Substitutions in a nanobody against a CoA-binding protein

Our target is a CoA-binding domain-containing protein from Euzebya.

Here is its sequence: MAVVGCSTSPMKAAHRIPLMLQQMGYDVRPVHPTATEILGVPAVPTLADLDIVPDLVVVFRPSAEAADVTRQAIWVGAAAVWLQLGITSMEAARLAADAGIDYVEDRCSGVDARSFGIDKRSVA

And here is the starting nanobody, numbered sequentially along the chain: EVQLVESGGGVVQPGGSLRLSCAASGFTISTLAMLWYRQAAGIERELIASIGGEDFTRYVDSVKGRFTISRDNSENTMYLQMNSLRAEDTGLYYCAKRRPVGDIADLLNRGRNYWGQGTLVTVSS

This is the structural model for those sequences.
């Protein structure tokens, strides 16, 4: 999964939730305009800079930016866009629907993954 | 039923060209990402090219400038034009398509692709 707006600050949800997902065994790829490393892994400036095509793009950016991030996710070929808790956009939802990709808004991916009992790690 | 069928593989000399096709049925390719993978003997499949929304294309460095991905929505077909072929390009070439799942639990468990059966490309003199 790619995490757009992943924070370098351990105090923020945009850091804690991606860390939680990483600890569950997700391949978390941070996207941050200036940081080169977050969560002990390389970070890239844009979705297009990833060396993979992410299945899921998780967004920790303001609602006003959600449509642009969704457009970039569609461009790079993501299967789904997930806007985190408190982030909503009618235009992002429309872009996702028109492109035929899955779309979630206003939910916490870390909480939902835990609630479904997801663990992507081998036995530790 | 969604199906992807690759064709156009064969034997070619180094420096030669081939055009691979991926014919899709059971869905429309125009709005979802489509991908080319290749698998050399004893190696995992590797992504080599993708075409996403608004025909945004991406390539791994080993094929940049030599391979061109495209699609023809009227034929429901994706192509991979391979030029300046090298012996290391030998392998099975698979097309894949992103699959929306619509289920929150499945979104979090894994992304999914539809896969073709592959077409063999052999580059030898």
């Amino acid at each position: 999964m790619a995490v757009v707006g992943c924070s370098t600050s351990p105090m923020k949800a945009a850091h804690r939730i991606p860390l939680m997902l990483q600890q569950m065994g997700y391949d978390v790829r941070p996207v941050h305009p200036t940081a080169t490393e977050i969560l002990g892994v390389p970070a890239v400036p844009t979705l297009a800079d990833l060396d993979i095509v992410p299945d899921l793009v998780v967004v920790f950016r303001p609602s006003a930016e959600a449509a642009d991030v969704t457009r970039q996710a569609i461009w790079v070929g993501a299967a789904a866009v997930w806007l985190q808790l408190g982030i909503t956009s009618m235009e992002a939802a429309r872009l996702a629907a028109d492109a035929g990709i899955d779309y979630v808004e206003d939910r916490c991916s870390g909480v939902d993954a835990r609630s479904f009992g997801i663990d992507k790690r081998s036995v530790a | 039923e969604v199906q992807l069928v690759e064709s156009g593989g064969g034997v070619v000399q180094p420096g030669g060209s081939l055009r691979l096709s991926c014919a899709a049925s059971g869905f429309t390719i125009s709005t979802l990402a489509m991908l080319w993978y290749r698998q050399a003997a004893g190696i995992e499949r590797e992504l080599i090219a993708s075409i996403g929304g608004e025909d945004f294309t991406r390539y791994v460095d080993s094929v940049k400038g030599r391979f061109t991905i495209s699609r023809d929505n009227s034929e429901n077909t994706m192509y991979l034009q391979m030029n300046s072929l090298r012996a290391e390009d030998t392998g099975l070439y698979y097309c894949a398509k992103r699959r929306p799942v619509g289920d929150i639990a499945d979104l979090l468990n894994r992304g999914r692709n539809y896969w073709g059966q592959g077409t063999l490309v052999t580059v030898s003199s």

Every structure and outcome we discuss is a computed prediction, with no experiment behind it.

We begin in the binder's CDR3 with V101->T. The valine hydrogen bonds through its backbone to target D102. After the substitution, predicted binding improves greatly. Threonine keeps that bond and adds another to D102 from its side chain. It is about the size of valine, so the likely benefit is a hydroxyl beside the carboxylate, though contacts also shift around CDR2. We carry T101 forward.

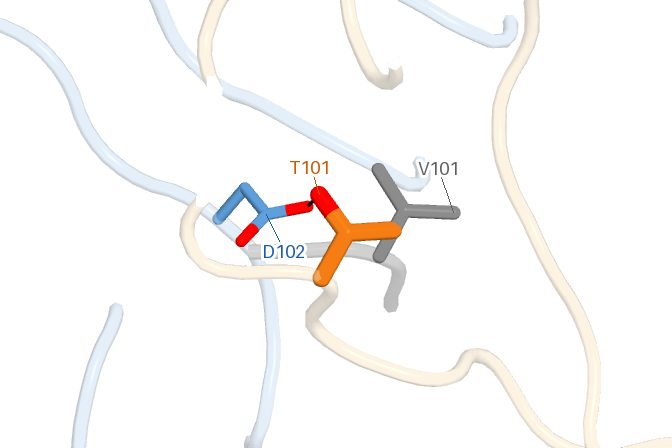
V101->T beside target D102, with the old side chain in gray, the new one in orange and the target residue in blue. Here and below, any dashes link polar atoms that lie close in one sampled model; the text counts only contacts that most of the models share.

Round two is L108->Q. This CDR3 leucine lies against target W82, D112, A113, F116 and I118, and its backbone bonds to Y26. The variant is predicted to bind more weakly than the best design so far. Glutamine touches target Y26, W82 and A113 and bonds to the backbone of S109, but loses the other contacts and the Y26 bond. A polar amide probably suits this largely hydrophobic patch poorly, and leucine stays.

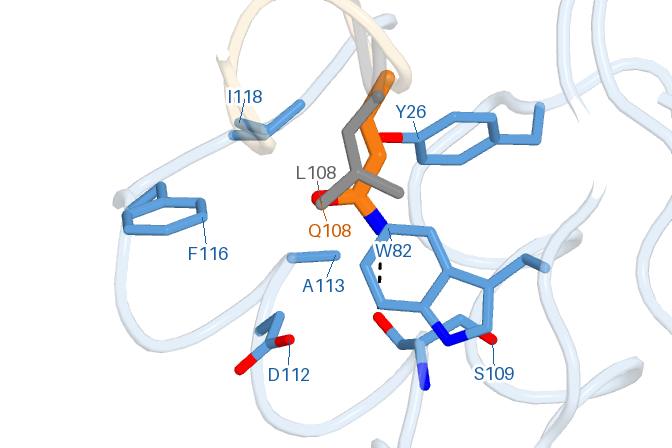
L108->Q among target Y26, W82, S109, F116 and I118.

Next comes L32->N + G53->P. In CDR1, L32 rests on target A99, while in CDR2, G53 makes backbone hydrogen bonds with target W75. According to the prediction, the pair makes the binder better at holding the target. Asparagine only grazes target D98, A99 and G100, and proline sits against I74 and W75. The ring may add nonpolar contact and stiffen the loop, but we cannot divide the credit between the substitutions. Both go forward.

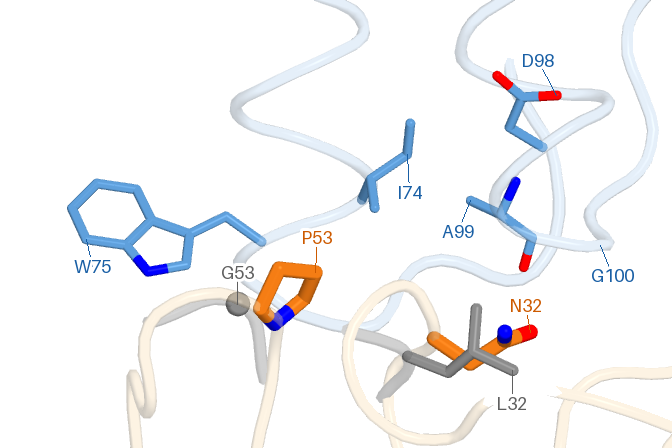
L32->N + G53->P with target I74, W75, D98, A99 and G100.

Round four tries L108->F + R110->H. Binder L108 occupies the patch around target W82, while binder R110 hardly reaches target D55 and K120. In our computational screen, the pair is predicted to weaken binding. Phenylalanine touches the patch broadly without the backbone bond to Y26, and histidine only brushes D55. Binder N109 also loses hold of target I118 and K120. The larger ring may displace the loop, though either change could contribute. We keep neither.

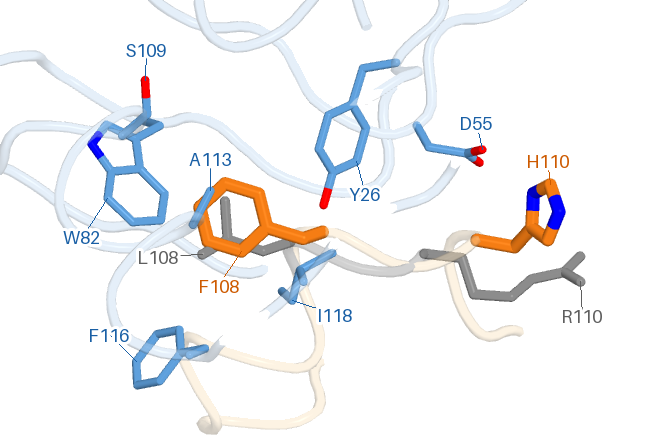
L108->F + R110->H with target Y26, D55, W82, F116 and I118.

Now consider L107->I, at a CDR3 leucine touching target A80, W82 and D102. Modelled binding improves with this substitution. Isoleucine retains W82 and D102, while binder I104 trades target R107 for V104 and D112. Branching close to the backbone may help seat this stretch of the loop. I107 joins the best design so far.

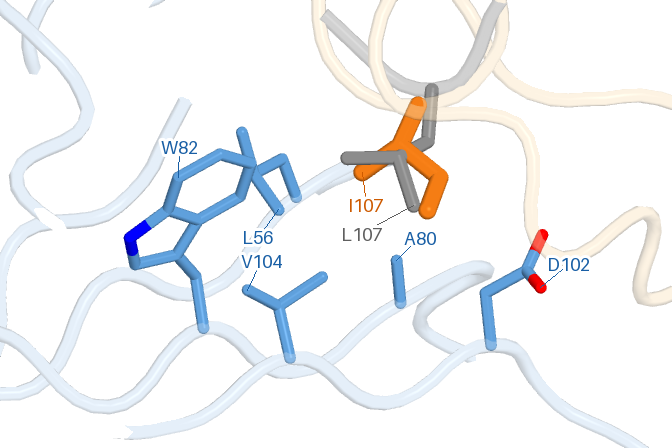
L107->I with target L56, A80, W82, D102 and V104.

Round six takes us to CDR2 for R58->G. The arginine bonds to the backbone of target A48 and L50 and leans on V53. This variant is a weaker binder in the prediction. Glycine makes no lasting contact, and binder D61 now lies near target D51, another negative charge. Lost contact and repulsion could both contribute, so we retain arginine.

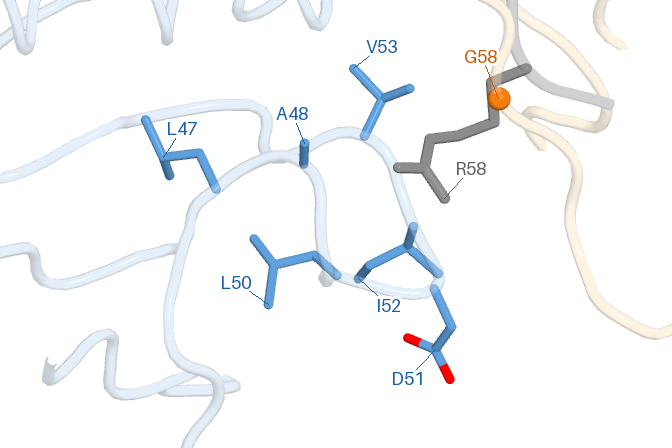
R58->G with target A48, L50, D51 and V53.

In round seven we have P100->E. This CDR3 proline lies along target G100, I101 and D102. The prediction makes the binder worse at holding the target. Glutamate gains a bond between its backbone and that of target G100, but brings its negative charge close to target D102. Repulsion, perhaps with the loss of proline's rigidity, probably outweighs the new bond. Proline stays.

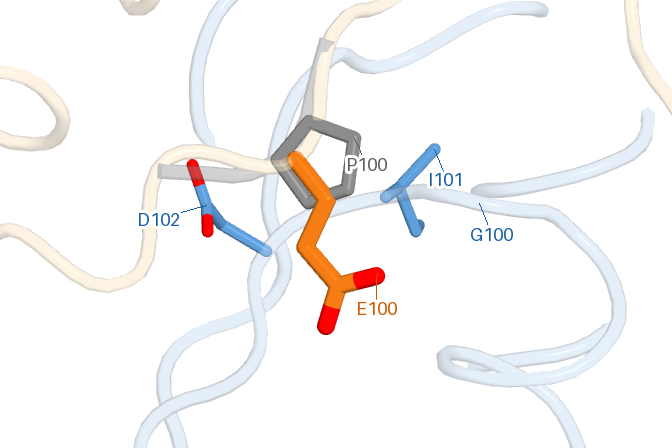
P100->E with target G100, I101 and D102.

Nearby is G102->S, where the binder's glycine bonds through its backbone to target D102. Our screen predicts that the substitution weakens binding. Serine keeps the same bond, so the local contacts do not explain the result. The loop may need a backbone shape that glycine adopts more easily, and we keep glycine.

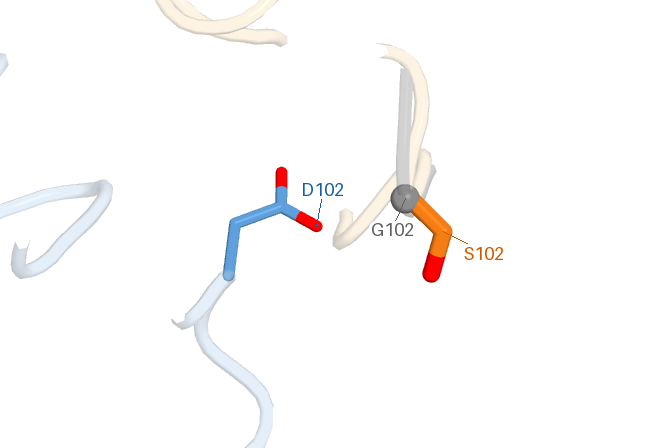
G102->S beside target D102.

Round nine is I107->V, shortening the isoleucine that touches target W82 and D102. Predicted binding is essentially unchanged. Valine holds both contacts and also meets target L56 and A80. Like isoleucine, and unlike leucine, it branches at the beta carbon, which supports the idea that shape matters here. With no clear gain, I107 remains.

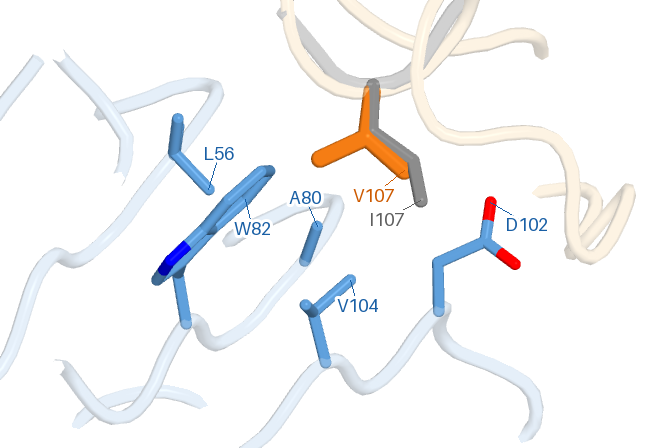
I107->V with target L56, A80, W82 and D102.

We turn to I104->Y. This CDR3 isoleucine contacts target W82, V104, D112 and F116. The variant is expected to bind about as well as the best design so far. Tyrosine keeps W82, V104 and F116 and exchanges D112 for R107. There seems to be room for an aromatic ring, but no advantage in it, so isoleucine stays.

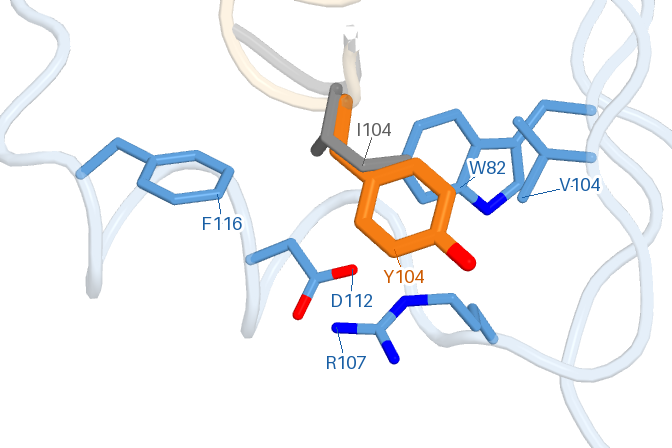
I104->Y with target W82, V104, R107, D112 and F116.

Round eleven, F56->M, changes a CDR2 ring that rests against target A48, W75 and V76. According to the prediction, the binder now holds the target less well. Methionine reaches only W75. A flexible, narrow chain probably cannot cover this nonpolar surface as the broad ring does. We keep phenylalanine.

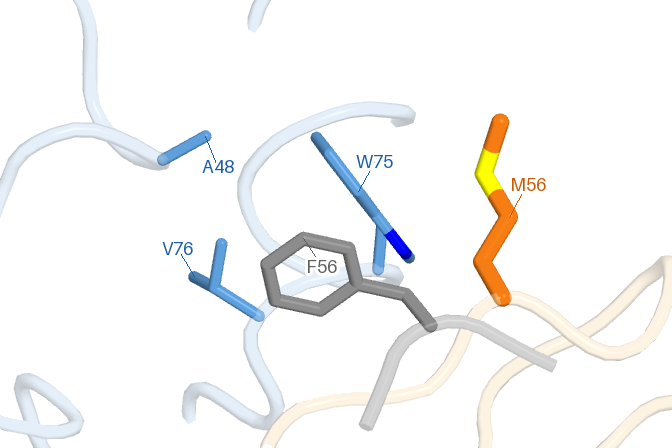
F56->M with target A48, W75 and V76.

Next we see L108->F by itself. Here the leucine touches target W82, D112, A113 and I118, with its backbone bonded to Y26. The screen predicts much weaker binding. Phenylalanine picks up target L56 and S109 but loses I118 and the Y26 bond, and binder N109 again loses its bond to target K120. Hydrophobic character alone seems insufficient, since the bulkier ring probably shifts the backbone away from its partners. Leucine is retained.

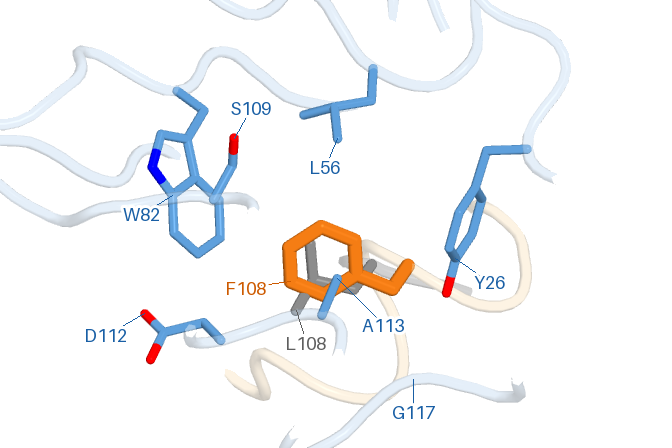
L108->F with target Y26, L56, W82, S109, D112 and A113.

Round thirteen is R58->T, returning to the arginine that bonds to the backbone of target A48 and L50 and touches V53. Computed binding stays about the same. Threonine gives up both bonds but still touches V53. Recall that glycine loses that contact too and fares worse, so packing against V53 may matter more than the hydrogen bonds. We continue with arginine.

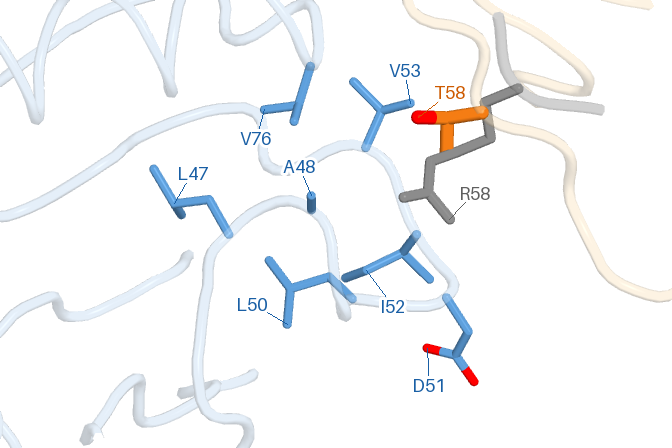
R58->T with target A48, L50, D51 and V53.

At the base of CDR3 we try R98->M. This arginine bonds to the backbone of target G77 and lies against A78, A79 and I101. The variant is predicted to be a far weaker binder. It cannot be placed reliably on the target, so we have no new contacts to inspect. Methionine's side chain cannot donate a hydrogen bond, and the loss of that anchor is a plausible cause. Arginine stays.

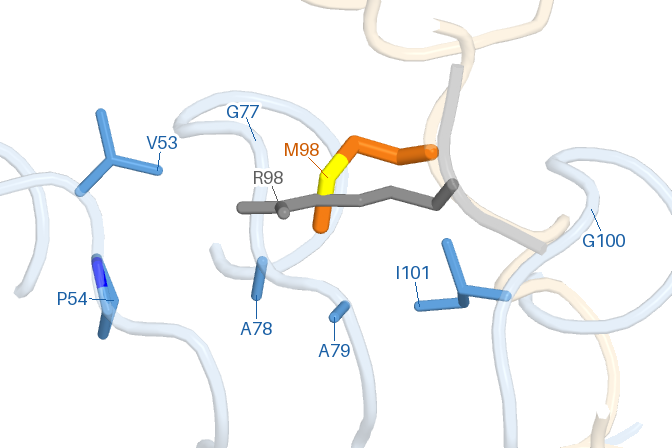
R98->M laid onto the earlier design's pose, with target G77, A78, A79 and I101.

Round fifteen is A33->T, at a CDR1 alanine that only skims target I74 and G77. In the prediction, the binder becomes worse at holding the target. Threonine bonds to the backbone of I74 and presses on G77, but binder P53 loses its bond to target W75, and binder F56 loses target A48 and V76. The extra bulk may nudge CDR2 out of place. We keep alanine.

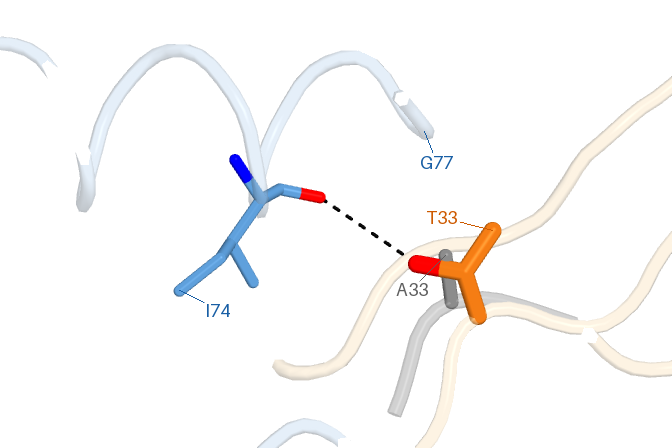
A33->T with target I74 and G77.

Now take A105->G + I107->L. Binder A105 touches target F116, and binder I107 touches target W82 and D102. Our screen predicts that the pair weakens binding. Glycine scarcely reaches F116, and leucine trades W82 for target A80. Restoring leucine undoes the gain of round five and may explain the decline, while glycine's own effect is not isolated. Neither is kept.

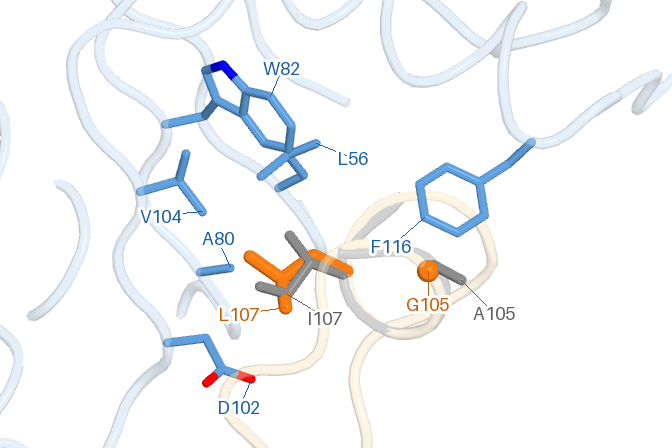
A105->G + I107->L with target A80, W82, D102 and F116.

The best design overall therefore carries L32->N + G53->P + V101->T + L107->I. Its interface is modelled with confidence, and it is predicted to bind far better than the start.

Here is its sequence: EVQLVESGGGVVQPGGSLRLSCAASGFTISTNAMLWYRQAAGIERELIASIGPEDFTRYVDSVKGRFTISRDNSENTMYLQMNSLRAEDTGLYYCAKRRPTGDIADILNRGRNYWGQGTLVTVSS

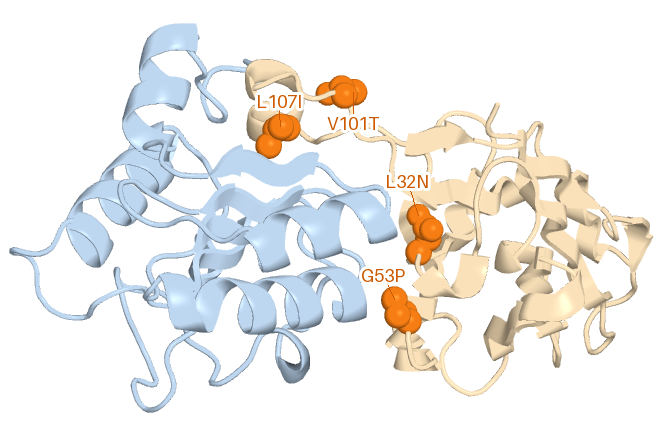
The whole final complex, with the target in pale blue, the binder in pale orange and the side chains that differ from the start as orange spheres.

So what does this target want from a binder? The predictions favor a CDR3 anchored by arginine at 98, followed by proline at 100, threonine at 101 and glycine at 102 alongside target D102. That aspartate is best met with hydrogen bond donors and no neighbouring negative charge. For the hydrophobic patch around target W82, they favor a beta-branched isoleucine or valine at binder position 107 and leucine at 108, while 104 accepts isoleucine or tyrosine.

In CDR2, they favor phenylalanine at 56 against target W75 and its neighbours, and a side chain at 58 that reaches target V53, whether arginine or threonine. Binder P53 and N32 are supported as a pair.

The predictions argue against enlarging the binder's small A33 and G102, stripping the side chain from 58, or putting glutamine at 108. Their heaviest penalties fall on methionine at 98 and phenylalanine at 108, which makes binder R98 and L108 the residues to protect first.